Designing a nanobody against a bacterial carrier domain-containing protein

Target sequence: MDLEKKMELLSELLELEISDFSPETNLDDLEEWDSLAAISYVVMMDEEFGIVANPDDIKKFKTIQDILDTMN

Starting nanobody: QVQLQESGGGLVQAGGSLRLSCAASERISSFKGMGWYRQAPGKEREFVATILRSGILIYADSVKGRFTISRDNAKNTVYLQMNSLKPEDTAVYYCAALLHRDGRDSHYWGQGTQVTVSS

A model of the two together, with the target as the first chain:
């Protein structure tokens, strides 16, 4: 899956326009990304990538790129 | 507008059990996922468990083996069976749901139910 599609998925997950963030964006700067995003993240990983994600791993992410790196 | 209503909280001794319920105002088979978060005083809300539309069950490491999430589509209700409760499980528990509608994902939250585990 290419970067453009991954960014579209994250736009939907975060309820943000693609113009509002980038791979370099710090997750601490996004009120939309917090512990509350866990359900959305694990849903995305199952439906789009067929991966059963560990929601405790989201605590380790610092940037949008860290999320993108898992979306394989 | 989707509404979620939790019930089943209360005071329980350490080692005890409680079952939480979350009733939805819409068919729960329509949600991509439903589950539970919790928030202890002075702490951030944390993920507890979810059941995905696919039927996959996902738990936070801190509750694995003690908590079981399940659903009853006929009653539009998701349950959290909490066994072997510890004082550390004391928190307000929130039901949460993810619905995809009109090309967008939206989160819905209940108002919370208090669980207090005494030592």
């Amino acid at each position: 899956m290419d970067l453009e599609k991954k960014m579209e998925l994250l736009s939907e997950l975060l309820e943000l326009e693609i113009s509002d963030f980038s791979p370099e964006t710090n997750l601490d700067d996004l009120e939309e990304w917090d512990s509350l995003a866990a359900i959305s993240y694990v849903v995305m990983m199952d439906e789009e990538f067929g991966i059963v994600a560990n929601p405790d791993d989201i605590k380790k992410f610092k940037t949008i790129q860290d999320i993108l790196d898992t979306m394989n | 507008q989707v509404q979620l209503q939790e019930s089943g909280g209360g005071l329980v001794q350490a080692g005890g059990s409680l079952r939480l319920s979350c009733a939805a105002s819409e068919r729960i088979s329509s949600f991509k996922g439903m589950g539970w978060y919790r928030q202890a005083p002075g702490k951030e809300r944390e993920f507890v468990a979810t059941i995905l539309r696919s039927g996959i069950l996902i738990y936070a490491d801190s509750v694995k083996g003690r908590f079981t999430i399940s659903r009853d589509n006929a009653k539009n209700t998701v349950y959290l069976q909490m066994n072997s409760l510890k004082p550390e499980d004391t928190a307000v528990y929130y039901c949460a749901a993810l619905l995809h509608r009109d090309g967008r994902d939206s989160h819905y939250w209940g108002q919370g139910t208090q669980v207090t585990v005494s030592s």

The site on this carrier domain-containing protein is mostly helical. The target's Leu36, Ile39, Val42 and Val43 form a hydrophobic patch, with acidic Asp46 and Glu47 beside it. The nanobody meets it with all three CDR loops and with framework residues such as Tyr37, Phe47 and Trp109. Numbering is sequential along each chain.

All structures and binding changes here come from a computational model that assesses predicted interfaces, not from measurement. Each design is made from, and compared with, the best so far, called the reference.

What does Gly33Arg in CDR1 do to the starting nanobody? It is predicted to impair binding greatly. The glycine only grazes target Ile39 and Val43, and with arginine the complex cannot be modelled reliably. A long, charged side chain probably has no room against this hydrophobic surface.

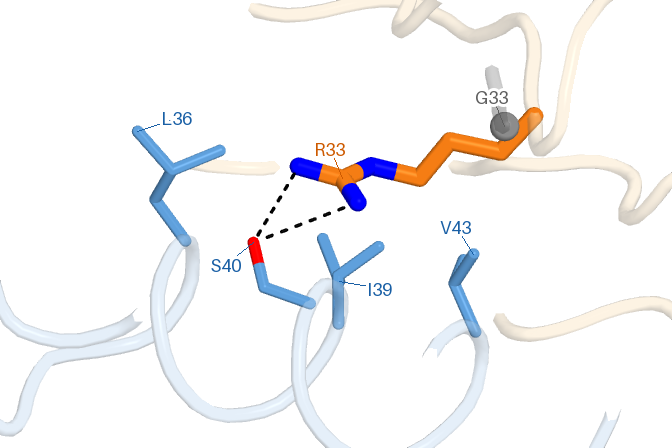
Gly33Arg, with the old residue in gray, the new one in orange, and target Leu36, Ile39, Ser40 and Val43 in blue. In every panel, a dashed line is a polar contact in that particular model; the text follows the consensus of the predictions, so the two can differ.

How about Gly33Val with Ile58Ser and Asp105Lys? This design is predicted to bind far worse, and its placement is uncertain. Even valine may crowd position 33, while serine gives up the hydrophobic bulk that Ile58 lays against target Val42, Val52 and Pro55. The separate effects cannot be untangled.

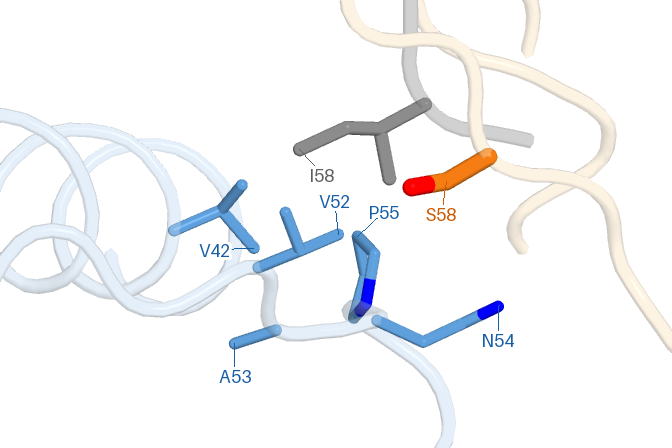
Ile58Ser beside target Val42, Val52 and Pro55.

What follows from Thr50His, Ile56His and Arg104Leu? Together they are predicted to impair binding. His50 keeps the contact with target Ile39, His56 keeps target Val52 and adds a hydrogen bond to Asp46, and Leu104 finds no lasting partner. However, the nanobody's Tyr37 loses contacts with target Ser35 and Leu36, so the histidines may shift how the framework sits.

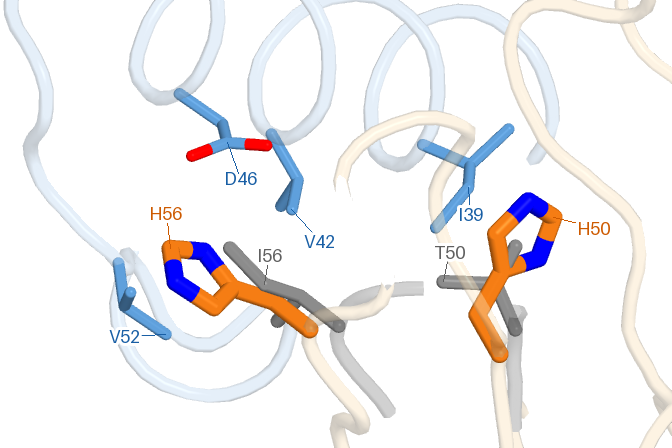
Ile56His and Thr50His with target Ile39, Val42, Asp46 and Val52.

Does Leu52Met in CDR2 make a difference? The design is predicted to bind worse. Leucine rests against target Asp46, and methionine reaches Val42 and Val43 as well. These added contacts do not explain the loss, though the flexible methionine may be costlier to hold in place.

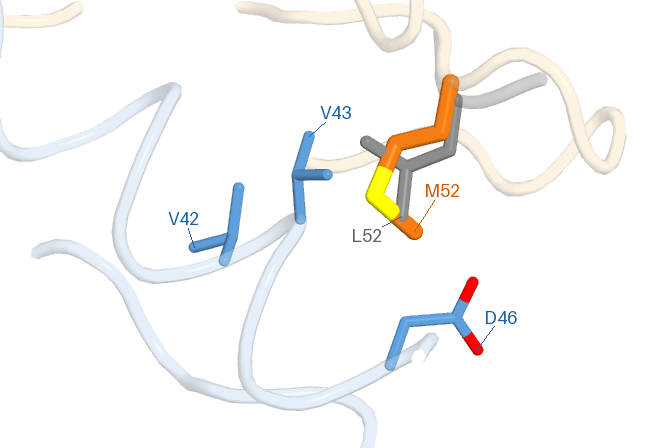
Leu52Met near target Val42, Val43 and Asp46.

What if one positive residue replaces another, as in Arg53Lys? Predicted binding is about the same, and the reference stays. Lysine drops the salt bridge to target Glu47, and the nanobody's Ser54 loses its hydrogen bond to target Asp46. These links may contribute little overall, perhaps because water competes for them.

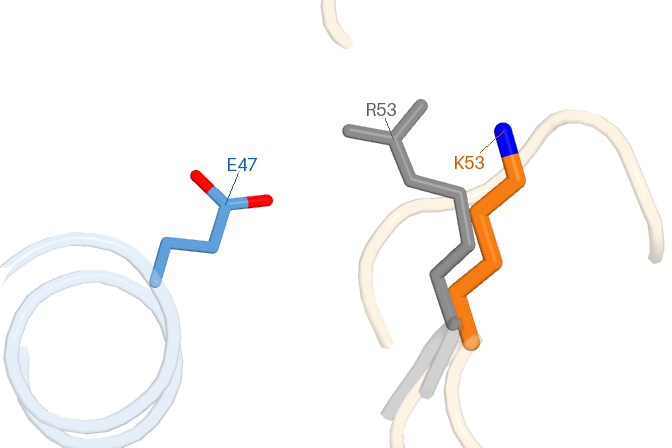
Arg53Lys beside target Glu47.

How do Gly33Leu, Gly35Trp, Ser54Asn and Arg104His fare? They are predicted to impair binding severely, leaving no trustworthy model of the complex. Both glycines lie just within reach of target Ile39, so large side chains there could hold the surfaces apart. The other mutations may contribute too.

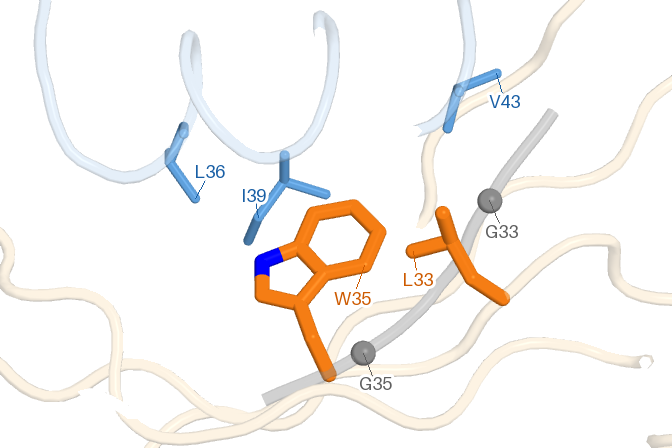
Gly33Leu and Gly35Trp with target Leu36, Ile39 and Val43.

What does a positive charge do in Leu52Arg? This nanobody is predicted to bind worse. It docks differently, and Arg52 leaves target Asp46 to form salt bridges with target Glu15 and Asp34 and a hydrogen bond to the Leu13 backbone. On an acidic target, an added arginine need not pair with the nearest acid.

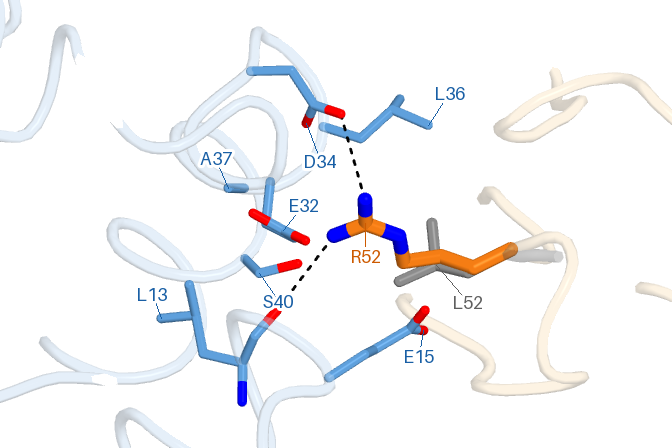
Leu52Arg near target Leu13, Glu15 and Asp34, with the old binder laid onto the new pose.

What happens with His107Phe in CDR3? It is predicted to improve binding, and this design becomes the reference. Histidine's hydrogen bond to target Ser40 gives way to a phenyl ring against target Ile39. Covering that hydrophobic side chain appears to outweigh both the lost bond and the contact that the nanobody's Leu98 loses with Ser40.

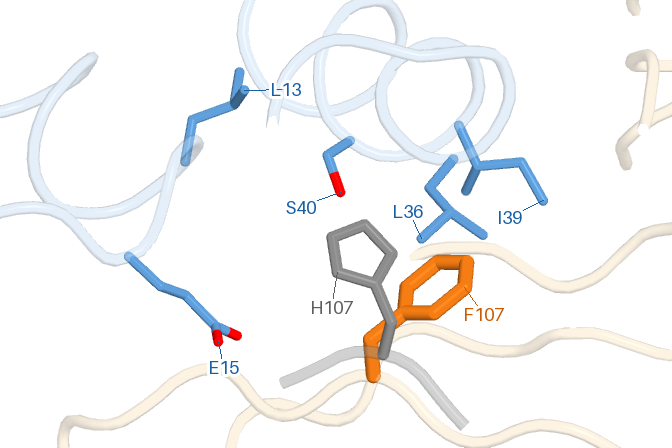
His107Phe beside target Leu36, Ile39 and Ser40.

With Phe107 in place, what does Asp105Tyr do? The design is predicted to bind worse. Aspartate has no stable partner, whereas tyrosine lies against target Glu12, Leu13 and Ser40. Meanwhile, framework Tyr37 loses hydrogen bonds to the target backbone at Leu36 and Ile39, and framework Phe47 leaves target Ala38. Those losses may exceed the gain.

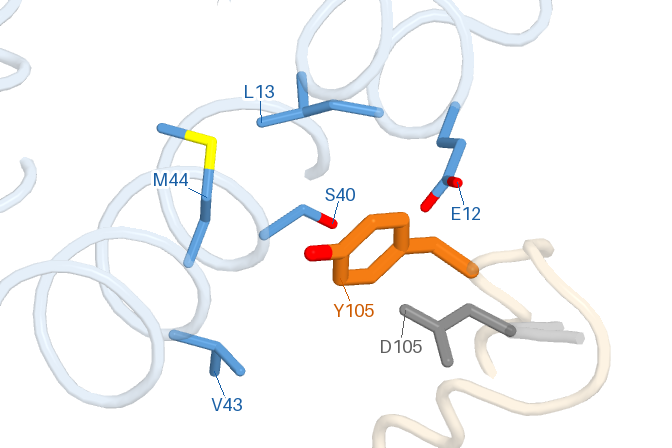
Asp105Tyr with target Glu12, Leu13 and Ser40.

What about Lys32Asn, Ile56Asn, Ile58Val and Leu98Asp? The set is predicted to impair binding. Asn56 gains a hydrogen bond to target Asp46, but Asn32 lacks the salt bridge to target Glu47, Val58 falls short of target Val52, and some framework contacts disappear. Asp98 trades target Val43 for a hydrogen bond to Ser40, and its charge may be unwelcome beside the hydrophobic patch.

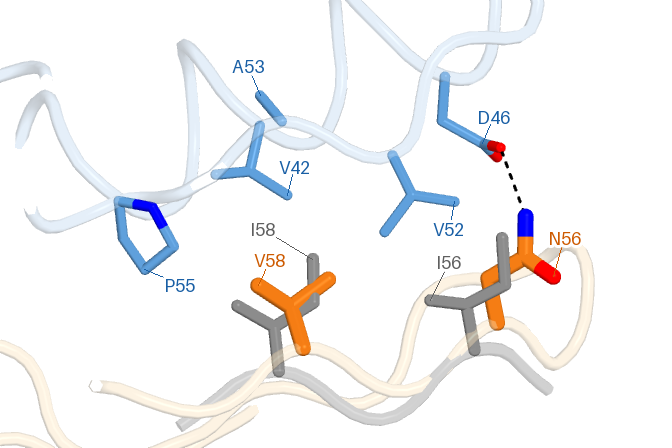
Ile58Val and Ile56Asn near target Val42, Asp46, Val52 and Pro55.

How does the reference respond to Lys32Leu, Gly35Val, Leu52Asp and Tyr59Phe? The result is predicted to bind much worse, with no dependable docking. Several causes are plausible: Leu32 cannot form the salt bridge to target Glu47, Val35 may crowd target Ile39, and Asp52 would face the like charge of target Asp46.

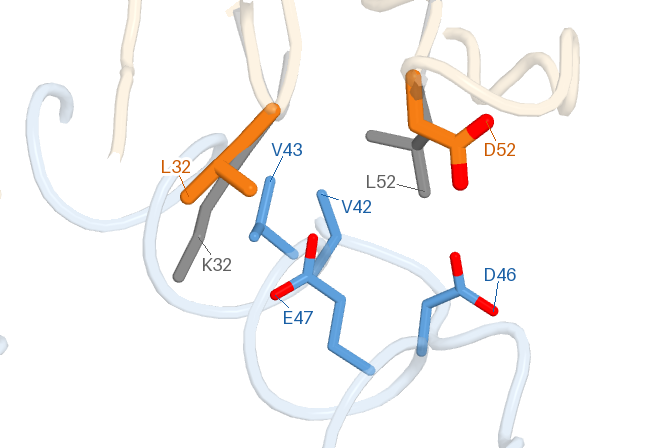
Lys32Leu and Leu52Asp laid onto the earlier pose, with target Val43, Asp46 and Glu47.

What do Ile56Asn, Ile58Val and His100Arg do together? They are predicted to improve binding, and all three enter the reference. Asn56 hydrogen-bonds to target Asp46 while still touching Val52, and Val58 loses that valine but keeps target Val42 and Pro55. The nanobody's Leu52 gains target Val43, and its Asp61 bonds to target Asn54. Arg100 makes no lasting contact, though its charge may suit the acidic target. No single mutation can take the credit.

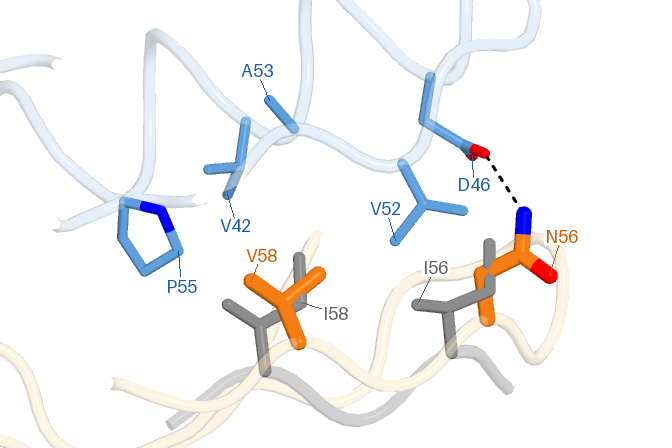
Ile58Val and Ile56Asn with target Val42, Asp46, Val52 and Pro55.

What comes of Lys32Val, Leu52Tyr, Ser54Asn and Asn56Val? This design is predicted to bind far worse, and no convincing complex emerges. The valines cannot make Lys32's salt bridge to target Glu47 or Asn56's hydrogen bond to target Asp46, and tyrosine may be too bulky for the space leucine fills.

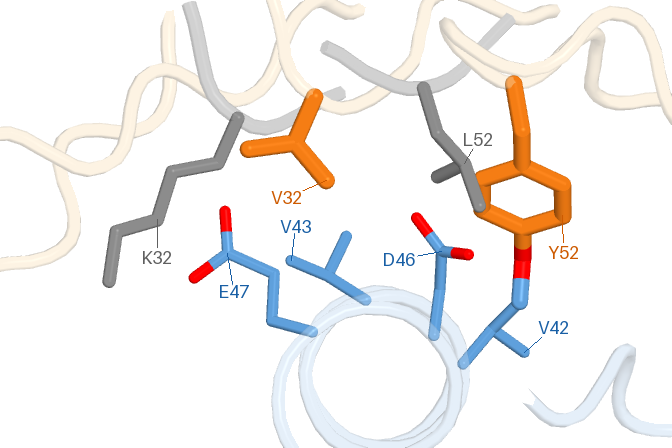
Leu52Tyr and Lys32Val beside target Val42, Val43, Asp46 and Glu47.

Does Leu57Thr in CDR2 matter? It is predicted to impair binding greatly. Either side chain only brushes target Val52, and the nanobody's Leu52 even gains a contact with target Val42. The contacts do not explain this result.

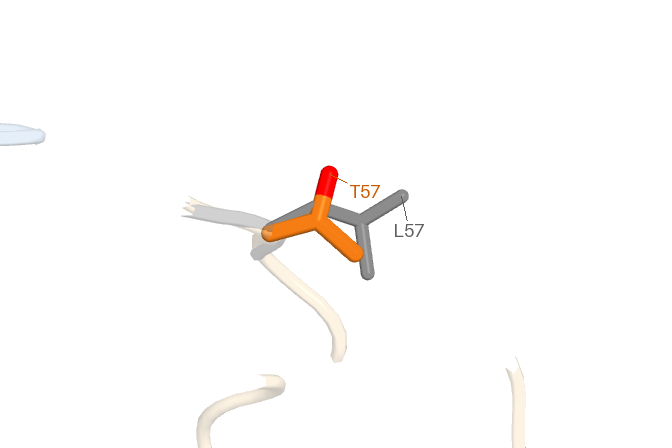
A close-up of Leu57Thr in the nanobody.

How do Leu52Lys, Arg53Gly, Ser54Met and Phe107Trp work out? The nanobody is predicted to bind much worse. It sits in another orientation, with the mutated CDR2 residues moving from target Asp46 and Glu47 to Leu13 and Glu15. Trp107 meets target Ser35 and Leu36 instead of Ile39. The resemblance to Leu52Arg suggests that a positive charge at position 52 encourages this shift.

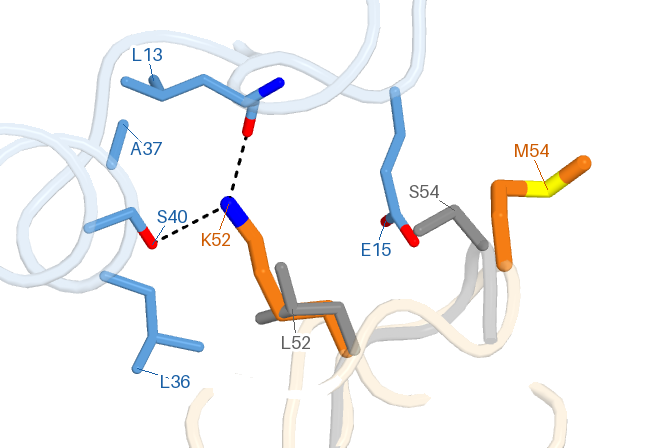
Leu52Lys and Ser54Met near target Leu13 and Glu15, with the old binder laid onto the new pose.

What if Lys32Asn, Met34Val, Leu57Thr and Asp105Tyr are combined? The design is predicted to bind better and becomes the reference. Asn32 replaces the salt bridge to target Glu47 with a hydrogen bond, while the nanobody's Arg100 now pairs with Glu47 and touches target Glu48. Tyr105 covers target Glu12, Leu13 and Ser40, although framework Tyr37 loses hydrogen bonds. Val34 and Thr57 add no contacts. Leu57Thr and Asp105Tyr are each unfavorable alone in earlier references, so their effects seem to depend on the surrounding sequence.

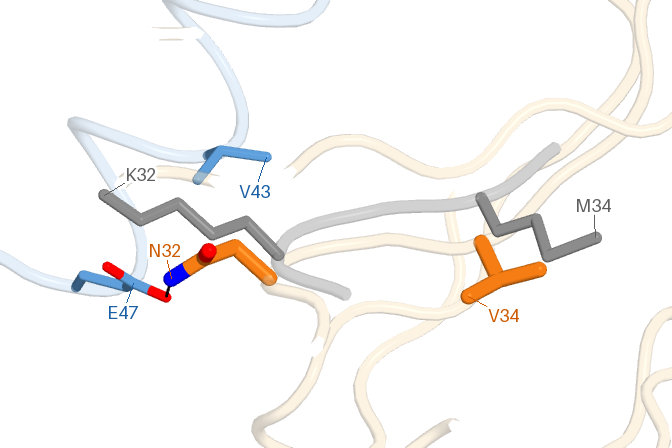
Lys32Asn and Met34Val with target Val43 and Glu47.

What does Leu98Gln in CDR3 change? Predicted binding is essentially unchanged, so the reference keeps leucine. Glutamine stays against target Val43 and exchanges the Ile39 contact for a hydrogen bond to Ser40, while the nanobody's Tyr105 also reaches Val43. The gains and the loss appear to balance.

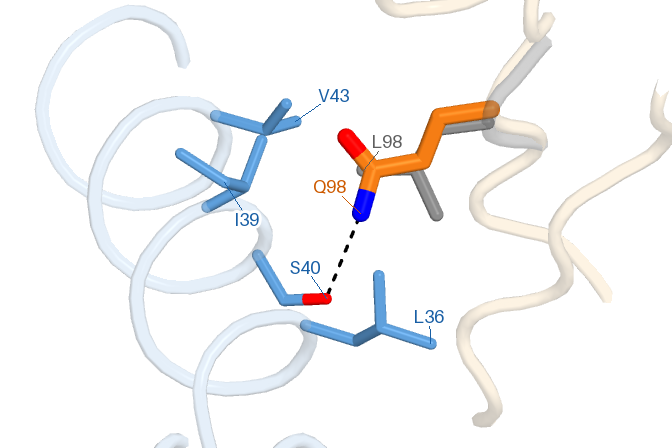
Leu98Gln beside target Ile39, Ser40 and Val43.

How about Thr50Ser, Leu98Arg, Tyr105Leu and Phe107His? They are predicted to impair binding severely, and the nanobody cannot be placed with confidence. The original Thr50, Leu98 and Phe107 all touch target Ile39, so smaller or more polar replacements probably weaken its hydrophobic cover. The ring against target Glu12 and Leu13 is removed too.

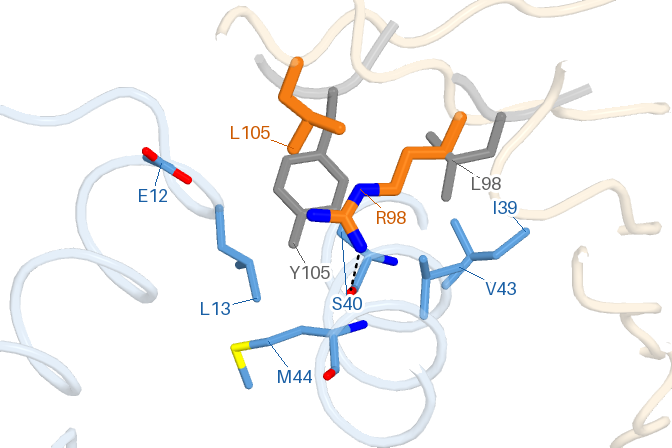
Tyr105Leu and Leu98Arg with target Glu12, Leu13, Ile39 and Val43.

The best design overall carries Lys32Asn, Met34Val, Ile56Asn, Leu57Thr, Ile58Val, His100Arg, Asp105Tyr and His107Phe. It is predicted to bind far better than the starting nanobody, and its interface is modelled with confidence.

Its sequence: QVQLQESGGGLVQAGGSLRLSCAASERISSFNGVGWYRQAPGKEREFVATILRSGNTVYADSVKGRFTISRDNAKNTVYLQMNSLKPEDTAVYYCAALLRRDGRYSFYWGQGTQVTVSS

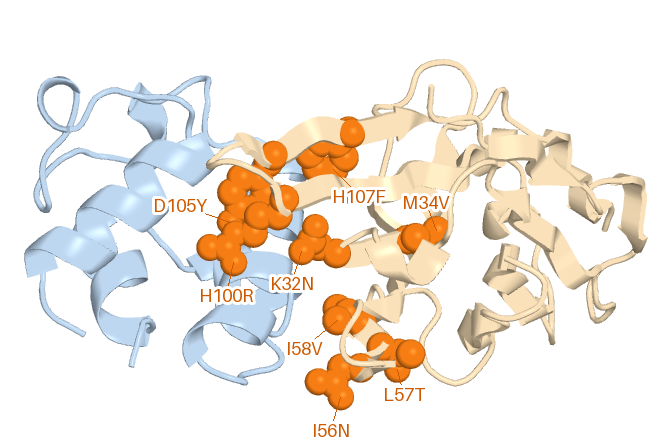
The whole final complex, with the target in pale blue, the nanobody in pale orange and the mutated side chains as orange spheres.

The predictions favor a binder that covers target Leu36, Ile39, Val42 and Val43 with largely hydrophobic side chains. The nanobody's Phe47, Thr50, Leu52, Leu98, Phe107 and Trp109 do this, and Phe107 is the only gain shown by a single mutation. Position 98 also accepts neutral glutamine. Val58 extends the cover to target Pro55, and Tyr105 to target Leu13, though the tyrosine is favored only alongside other mutations.

At target Asp46, Glu47 and Glu48, the favored design offers hydrogen-bond donors and positive charges: Asn32, Ser54, Asn56, Arg100 and Arg53, which lysine can replace. The predictions argue against enlarging the nanobody's Gly33 and, less directly, Gly35. They also disfavor every tested replacement of Leu52, and both combinations that put a charge at position 98.